Biochemist: The target is an AMP-dependent synthetase/ligase domain-containing protein from Verrucomicrobiota, possibly just one domain: MFHRLGDTGYLDADGRLWFCGRKAERVETADGPLYTEQVEPIFNTHADVRRCALIGLGERGRQRPAIVVEPTSWDFVTSSADCRRFARELREIAKRFPHTSGIMLFYFREKFPVDVRHNAKIHRLTLTRWAAEGATGYESDPKR

The starting binder is a nanobody, numbered sequentially rather than by an antibody scheme: EVQLVESGGGLVQAGGSLRLSCVASGIIIRDEVMAWYRQPPGNERDWVATIIGEVTIYADSVKGRFTVSRDNAKNTLYLQMNSLEPEDTATYYCWDGNTRIWGQGTLVTVSS

Co-folded model of the target and the binder:
């Protein structure tokens, strides 16, 4: 589905776009939708997270949810061991809430792509492509 | 043995206010990670607000209108809801993150 301009909430929808409505900024997992505005604030409670973005990898209706983190300092993610430790901390936060408890996959990026014309809104489609195209993800704990 | 019991729901006109209470027994809620969720009719249960120590965070749809707080002496979590809209109609549930238990829910109906 390729509607734009808030028609459907795609990705659904439709978050494809810099300016999509809330419906468009969701991840459609096999267990139901996750919404950016309900998920991202949970991870923003971690002191070393400057901001984060919920992304979905794979096909709609069975996307795997992941959190991309822009840390407050890149020093926190200079090694794989640092990233695994950070991911473990984020996983512990995710486990505390029913709506985030299925999120186990984390990515770290020094700087998020944003659209300065739209109040520096995070460009989640760019993050999704970046993650899907070879970024290293850090999975912490199997489900549960 | 551990229970969370919500109360304070009811019918209220749009623009009105309501305060929900969640009384805990079998646990001490000081320092617990606690949250409010709501389930609109025919829909899934959505996160509303969380309290961790003295830090509070809110879903965008309620930010500025709802306030979560706790009274440790009464072992009670509160949700103050102001400027209510029909879209706030839902059963509201209290959640304790350490025991992973739900309350039984209290229904809030906001009429237009």
């Amino acid at each position: 589905m390729f509607h734009r301009l808030g028609d459907t909430g795609y990705l659904d929808a439709d978050g494809r776009l810099w300016f999509c409505g809330r419906k468009a900024e969701r991840v459609e997992t096999a267990d139901g939708p996750l919404y950016t505005e309900q998920v991202e604030p949970i991870f923003n409670t971690h002191a070393d997270v400057r901001r984060c973005a919920l992304i979905g990898l794979g096909e709609r209706g069975r996307q795997r949810p992941a959190i991309v983190v822009e840390p407050t300092s890149w020093d926190f993610v200079t090694s794989s061991a640092d990233c695994r430790r950070f991911a473990r901390e984020l996983r512990e936060i995710a486990k505390r809430f029913p709506h985030t408890s299925g999120i186990m996959l984390f990515y770290f990026r020094e700087k998020f792509p944003v659209d300065v014309r739209h109040n520096a809104k995070i460009h989640r489609l760019t993050l999704t492509r970046w993650a899907a195209e070879g970024a290293t993800g850090y999975e912490s704990d199997p489900k549960r | 043995e551990v229970q969370l019991v919500e109360s304070g729901g009811g019918l209220v006109q749009a623009g009105g206010s309501l305060r929900l209470s969640c009384v805990a027994s079998g646990i001490i809620i000081r320092d617990e990670v606690m949250a409010w969720y709501r389930q609109p009719p025919g829909n899934e249960r959505d996160w509303v607000a969380t309290i961790i120590g003295e830090v509070t965070i809110y879903a965008d749809s309620v930010k500025g209108r709802f306030t979560v707080s706790r009274d440790n002496a009464k072992n009670t979590l509160y949700l103050q809801m102001n400027s209510l809209e029909p879209e706030d109609t839902a059963t509201y549930y209290c959640w304790d993150g350490n025991t992973r238990i739900w309350g039984q829910g209290t229904l809030v109906t906001v009429s237009s």

How does it sit?

Structural biologist: Structures and outcomes alike are computed rather than measured, with each effect reflecting how a model rates the interface. The binder's Val33, Ala35 and Thr50 meet target Phe97, while its Tyr37, Trp95 and Trp102 surround target Pro98. Binder Trp47 and Ile57 lie against the helix carrying target Ile42.

Biochemist: Call the best design so far the template. What does E32N do?

Structural biologist: Predicted binding is sharply reduced. Binder Glu32, in CDR1, has no consistent target partner, yet with neutral asparagine the model cannot place the nanobody reliably. The contacts don't explain why.

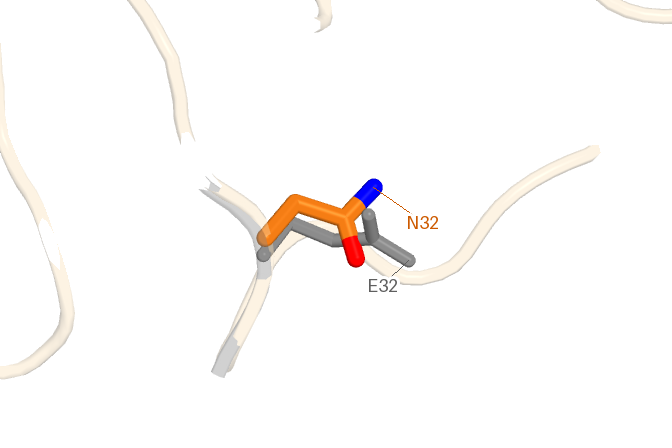
E32N, with no target residue near enough to draw; close-ups show old side chains gray, new ones orange and target residues blue. Here and below, any dashes link polar atoms that lie close in one sampled model; some don't hold up in repeat predictions, and the text doesn't count them.

Biochemist: And R100V, in CDR3?

Structural biologist: It ranks far worse. Binder Arg100 hydrogen-bonds to the backbone of target Lys95, which valine's side chain cannot do, and the variant has no dependable placement.

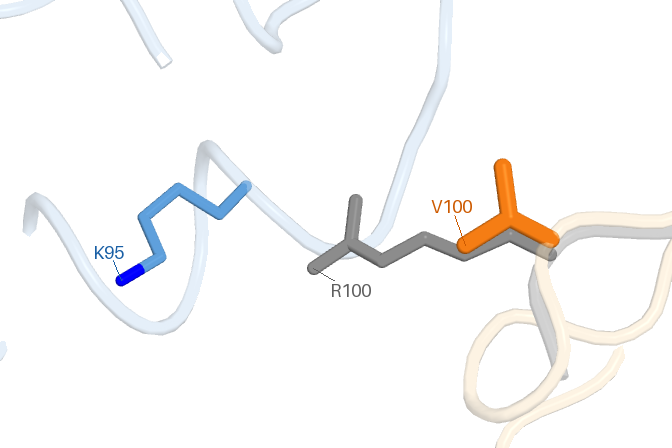
R100V beside target Lys95, overlaid on the template's pose.

Biochemist: What about R100Q?

Structural biologist: This too is far less likely to bind, by the model. Glutamine can donate hydrogen bonds, but the pose is again uncertain. Arginine's reach or charge near target Lys95 may matter in this template.

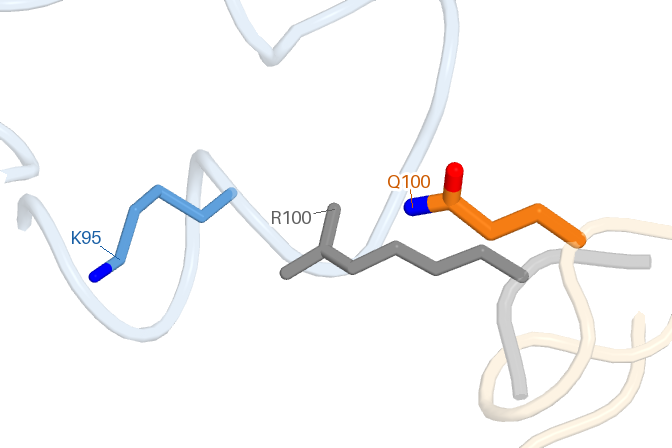
R100Q beside target Lys95.

Biochemist: A59L, in CDR2?

Structural biologist: Predicted binding is improved, and this becomes the template. Binder Ala59 only grazes target Glu37, whereas leucine rests against it, plausibly through its longer reach. Binder Asp60 gives up its own contact with that glutamate.

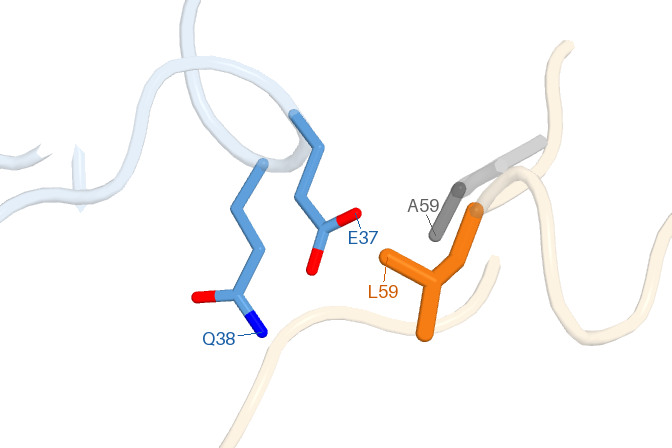
A59L with target Glu37 and Gln38.

Biochemist: How does V33Y fare?

Structural biologist: It ranks far worse. Binder Val33, in CDR1, lies against target Arg96 and Phe97. With the much larger tyrosine, no trustworthy pose emerges, so its contacts can't be read.

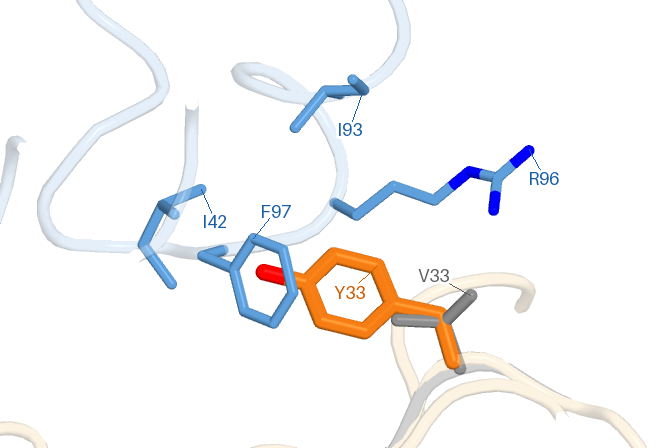
V33Y overlaid on the template's pose, with target Ile42, Ile93, Arg96 and Phe97.

Biochemist: And V33Q+I57M+L59R?

Structural biologist: Predicted binding falls steeply. In the template, binder Val33 touches target Arg96 and Phe97, binder Ile57 covers target Pro41, Ile42 and Thr45, and binder Leu59 meets target Glu37. Two of these hydrophobic residues turn polar or charged and the placement becomes unreliable, but no single swap can be blamed.

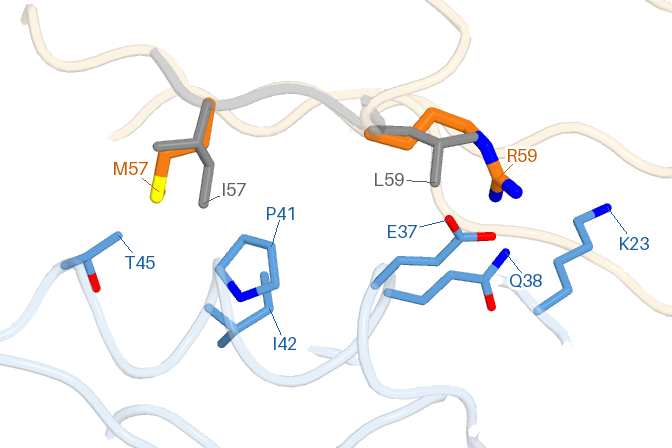
I57M+L59R overlaid on the template's pose, near target Glu37, Pro41, Ile42 and Thr45.

Biochemist: What does E32N do now that the binder has Leu59?

Structural biologist: Again it ranks far worse. Binder Glu32 still lacks a regular partner, so the variant's uncertain pose remains unexplained.

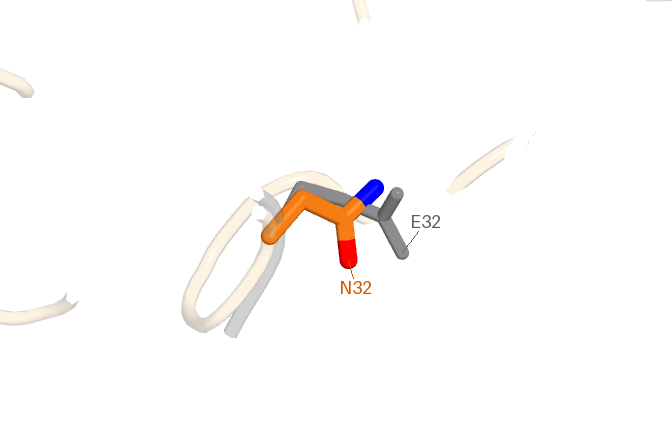
E32N overlaid on the template's pose, with no target residue near enough to draw.

Biochemist: L59T?

Structural biologist: Predicted binding is essentially unchanged, and leucine stays. The smaller threonine merely brushes target Glu37 and Gln38, so leucine's closer packing is probably not the whole reason it beats alanine.

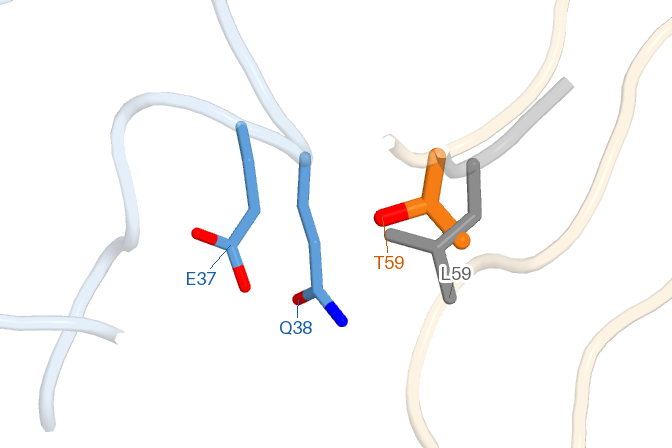
L59T with target Glu37 and Gln38.

Biochemist: What about G97H, in CDR3?

Structural biologist: The model finds it much less likely to bind. Binder Gly97 lightly touches target Arg96, and histidine leaves no convincing pose. Perhaps the loop needs glycine's flexibility or lacks room for a ring.

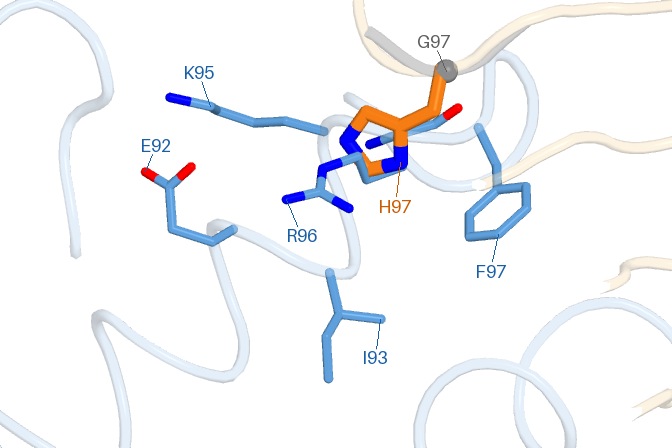
G97H overlaid on the template's pose, near target Lys95, Arg96 and Phe97.

Biochemist: And E32N+V33Y+N98D?

Structural biologist: It ranks far better, and all three swaps enter the template. Binder Tyr33 keeps valine's contacts with target Arg96 and Phe97 and also reaches Ile93. Where binder Asn98 only skimmed target Arg96, the negative aspartate forms a salt bridge. Binder position 32 still has no steady partner. Elsewhere, binder Ile52 gains target Phe97 and binder Val55 gains target Thr45, while binder Ile57 loses target Ile42.

E32N and V33Y each rank far worse alone, so context matters. The salt bridge may help seat the tyrosine, but no variant isolates N98D.

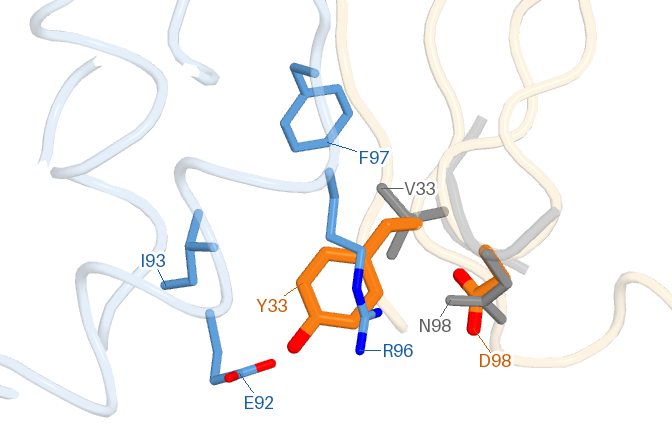
V33Y+N98D with target Glu92, Ile93, Arg96 and Phe97.

Biochemist: What does I57V do in CDR2?

Structural biologist: Predicted binding improves, so valine is carried forward. Though one carbon smaller, it touches target Pro41 and Thr45 just as isoleucine does, so these contacts don't account for the gain.

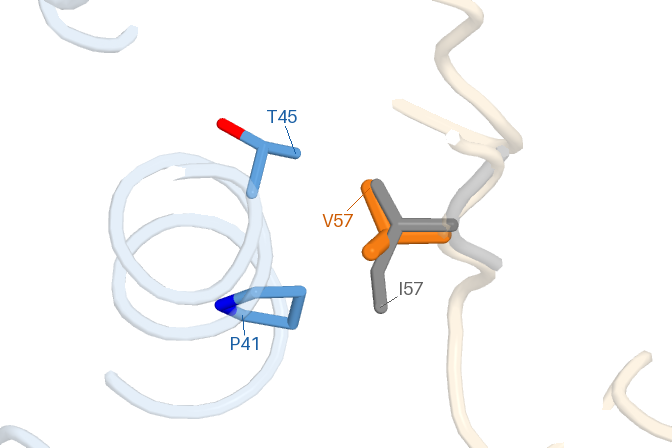
I57V with target Pro41 and Thr45.

Biochemist: M34F, in CDR1?

Structural biologist: It ranks about level, and the template keeps methionine. Either side chain makes only glancing contact with target Phe97, so the aromatic ring adds no evident packing.

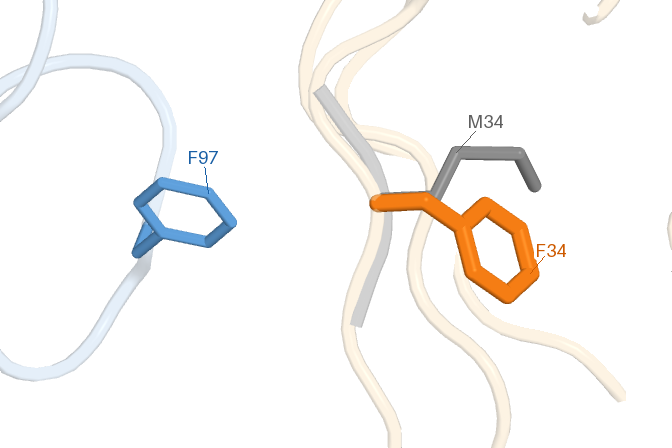
M34F beside target Phe97.

Biochemist: How about I52M+V55L+L59Q?

Structural biologist: That variant is less likely to bind, by the model. Binder Met52 retains target Thr45 and Phe97, and binder Leu55 retains Thr45. Binder Gln59 trades packing against target Glu37 for a faint touch on Gln38, to which binder Trp47 gains a backbone hydrogen bond. Meanwhile, binder Tyr33 loses target Ile93 and binder Trp95 loses target Phe97. The longer side chains may shift the nanobody, though their effects can't be separated.

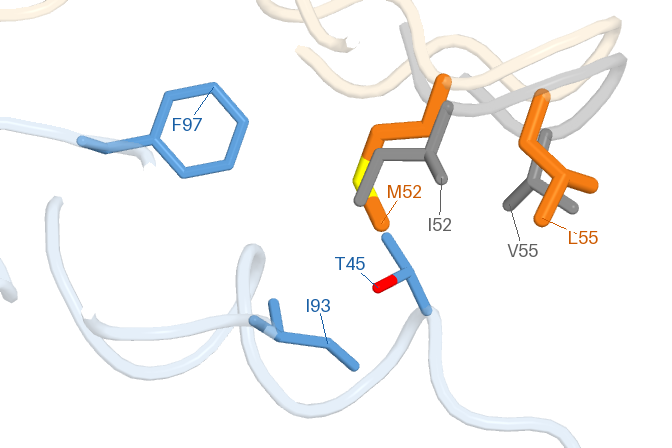
I52M+V55L with target Thr45, Ile93 and Phe97.

Biochemist: And R100E?

Structural biologist: Predicted binding is about the same, and arginine stays. Glutamate reverses the charge and loses the hydrogen bond to target Lys95, scarcely reaching it. Valine and glutamine were costly here in the starting design, so this template may depend less on that bond.

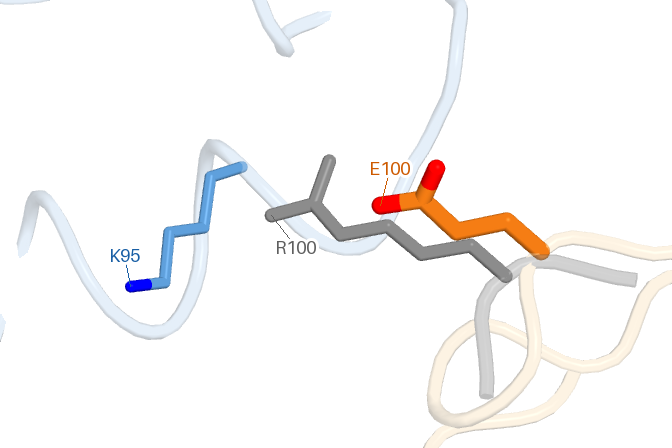
R100E beside target Lys95.

Biochemist: What happens with Y33R+G97Y+D98Q?

Structural biologist: It ranks far worse. Binder Tyr33 had covered target Ile93, Arg96 and Phe97, and now the model finds no reliable arrangement. Binder Gly97 and Asp98 only graze target Arg96 in this template, so the earlier salt bridge is not a constant feature. Added positive charge and bulk near that arginine could both hurt, but the swaps come together.

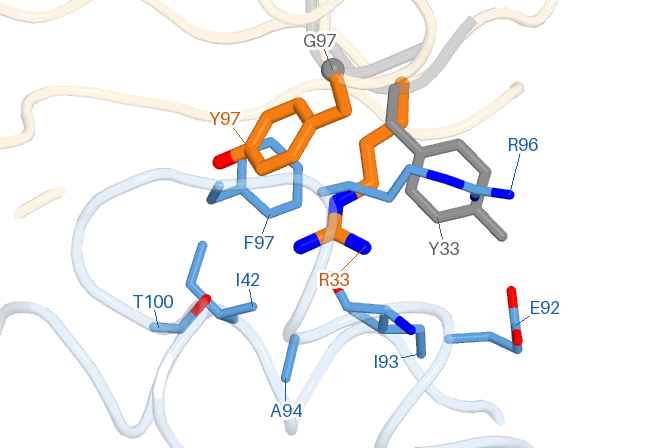
Y33R+G97Y overlaid on the template's pose, near target Ile93, Arg96 and Phe97.

Biochemist: And Y33N?

Structural biologist: Predicted binding is reduced. Asparagine keeps contact with target Arg96 but loses Ile93 and Phe97, suggesting that tyrosine's ring contributes by covering those hydrophobic residues.

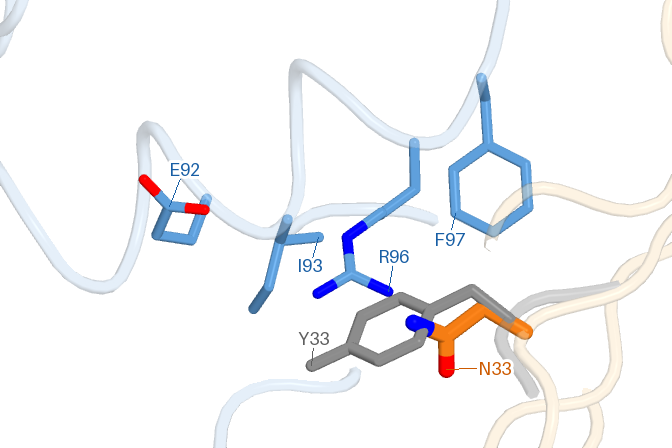
Y33N with target Glu92, Ile93, Arg96 and Phe97.

Biochemist: Which design comes out best?

Structural biologist: The one carrying E32N+V33Y+I57V+A59L+N98D, which ranks far better than the start and has a confidently predicted interface: EVQLVESGGGLVQAGGSLRLSCVASGIIIRDNYMAWYRQPPGNERDWVATIIGEVTVYLDSVKGRFTVSRDNAKNTLYLQMNSLEPEDTATYYCWDGDTRIWGQGTLVTVSS

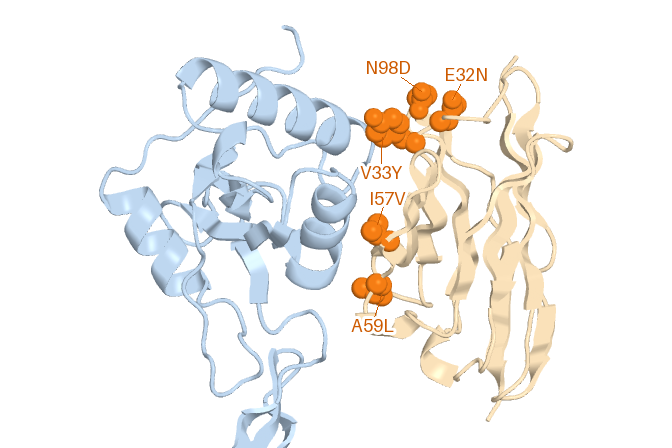
The final complex, with the target pale blue, the binder pale orange and side chains that differ from the start as orange spheres.

Biochemist: So what does this target want from a binder?

Structural biologist: The predictions favor aromatic and hydrophobic cover for the target's Phe97, Pro98 and His99 loop, supplied by binder Tyr33, Ala35, Tyr37, Thr50, Ile52, Trp95 and Trp102. Binder Tyr37 hydrogen-bonds to target His99, and binder Trp95 and Arg100 to the backbones of target Arg96 and Lys95. Along the target's helical stretch from Glu37 to Thr45 lie binder Trp47, Val55, Val57 and Leu59. Several of these positions never vary, so their roles rest on contacts alone.

On the binder, the predictions prefer valine to isoleucine at 57, and leucine or threonine at 59. They favor tyrosine at 33 in the company of Asn32 and Asp98, and in that setting position 100 tolerates glutamate. They argue against E32N or V33Y alone, against trading Tyr33 for a small polar residue, and against bulk at binder Gly97, beside the target's Arg96.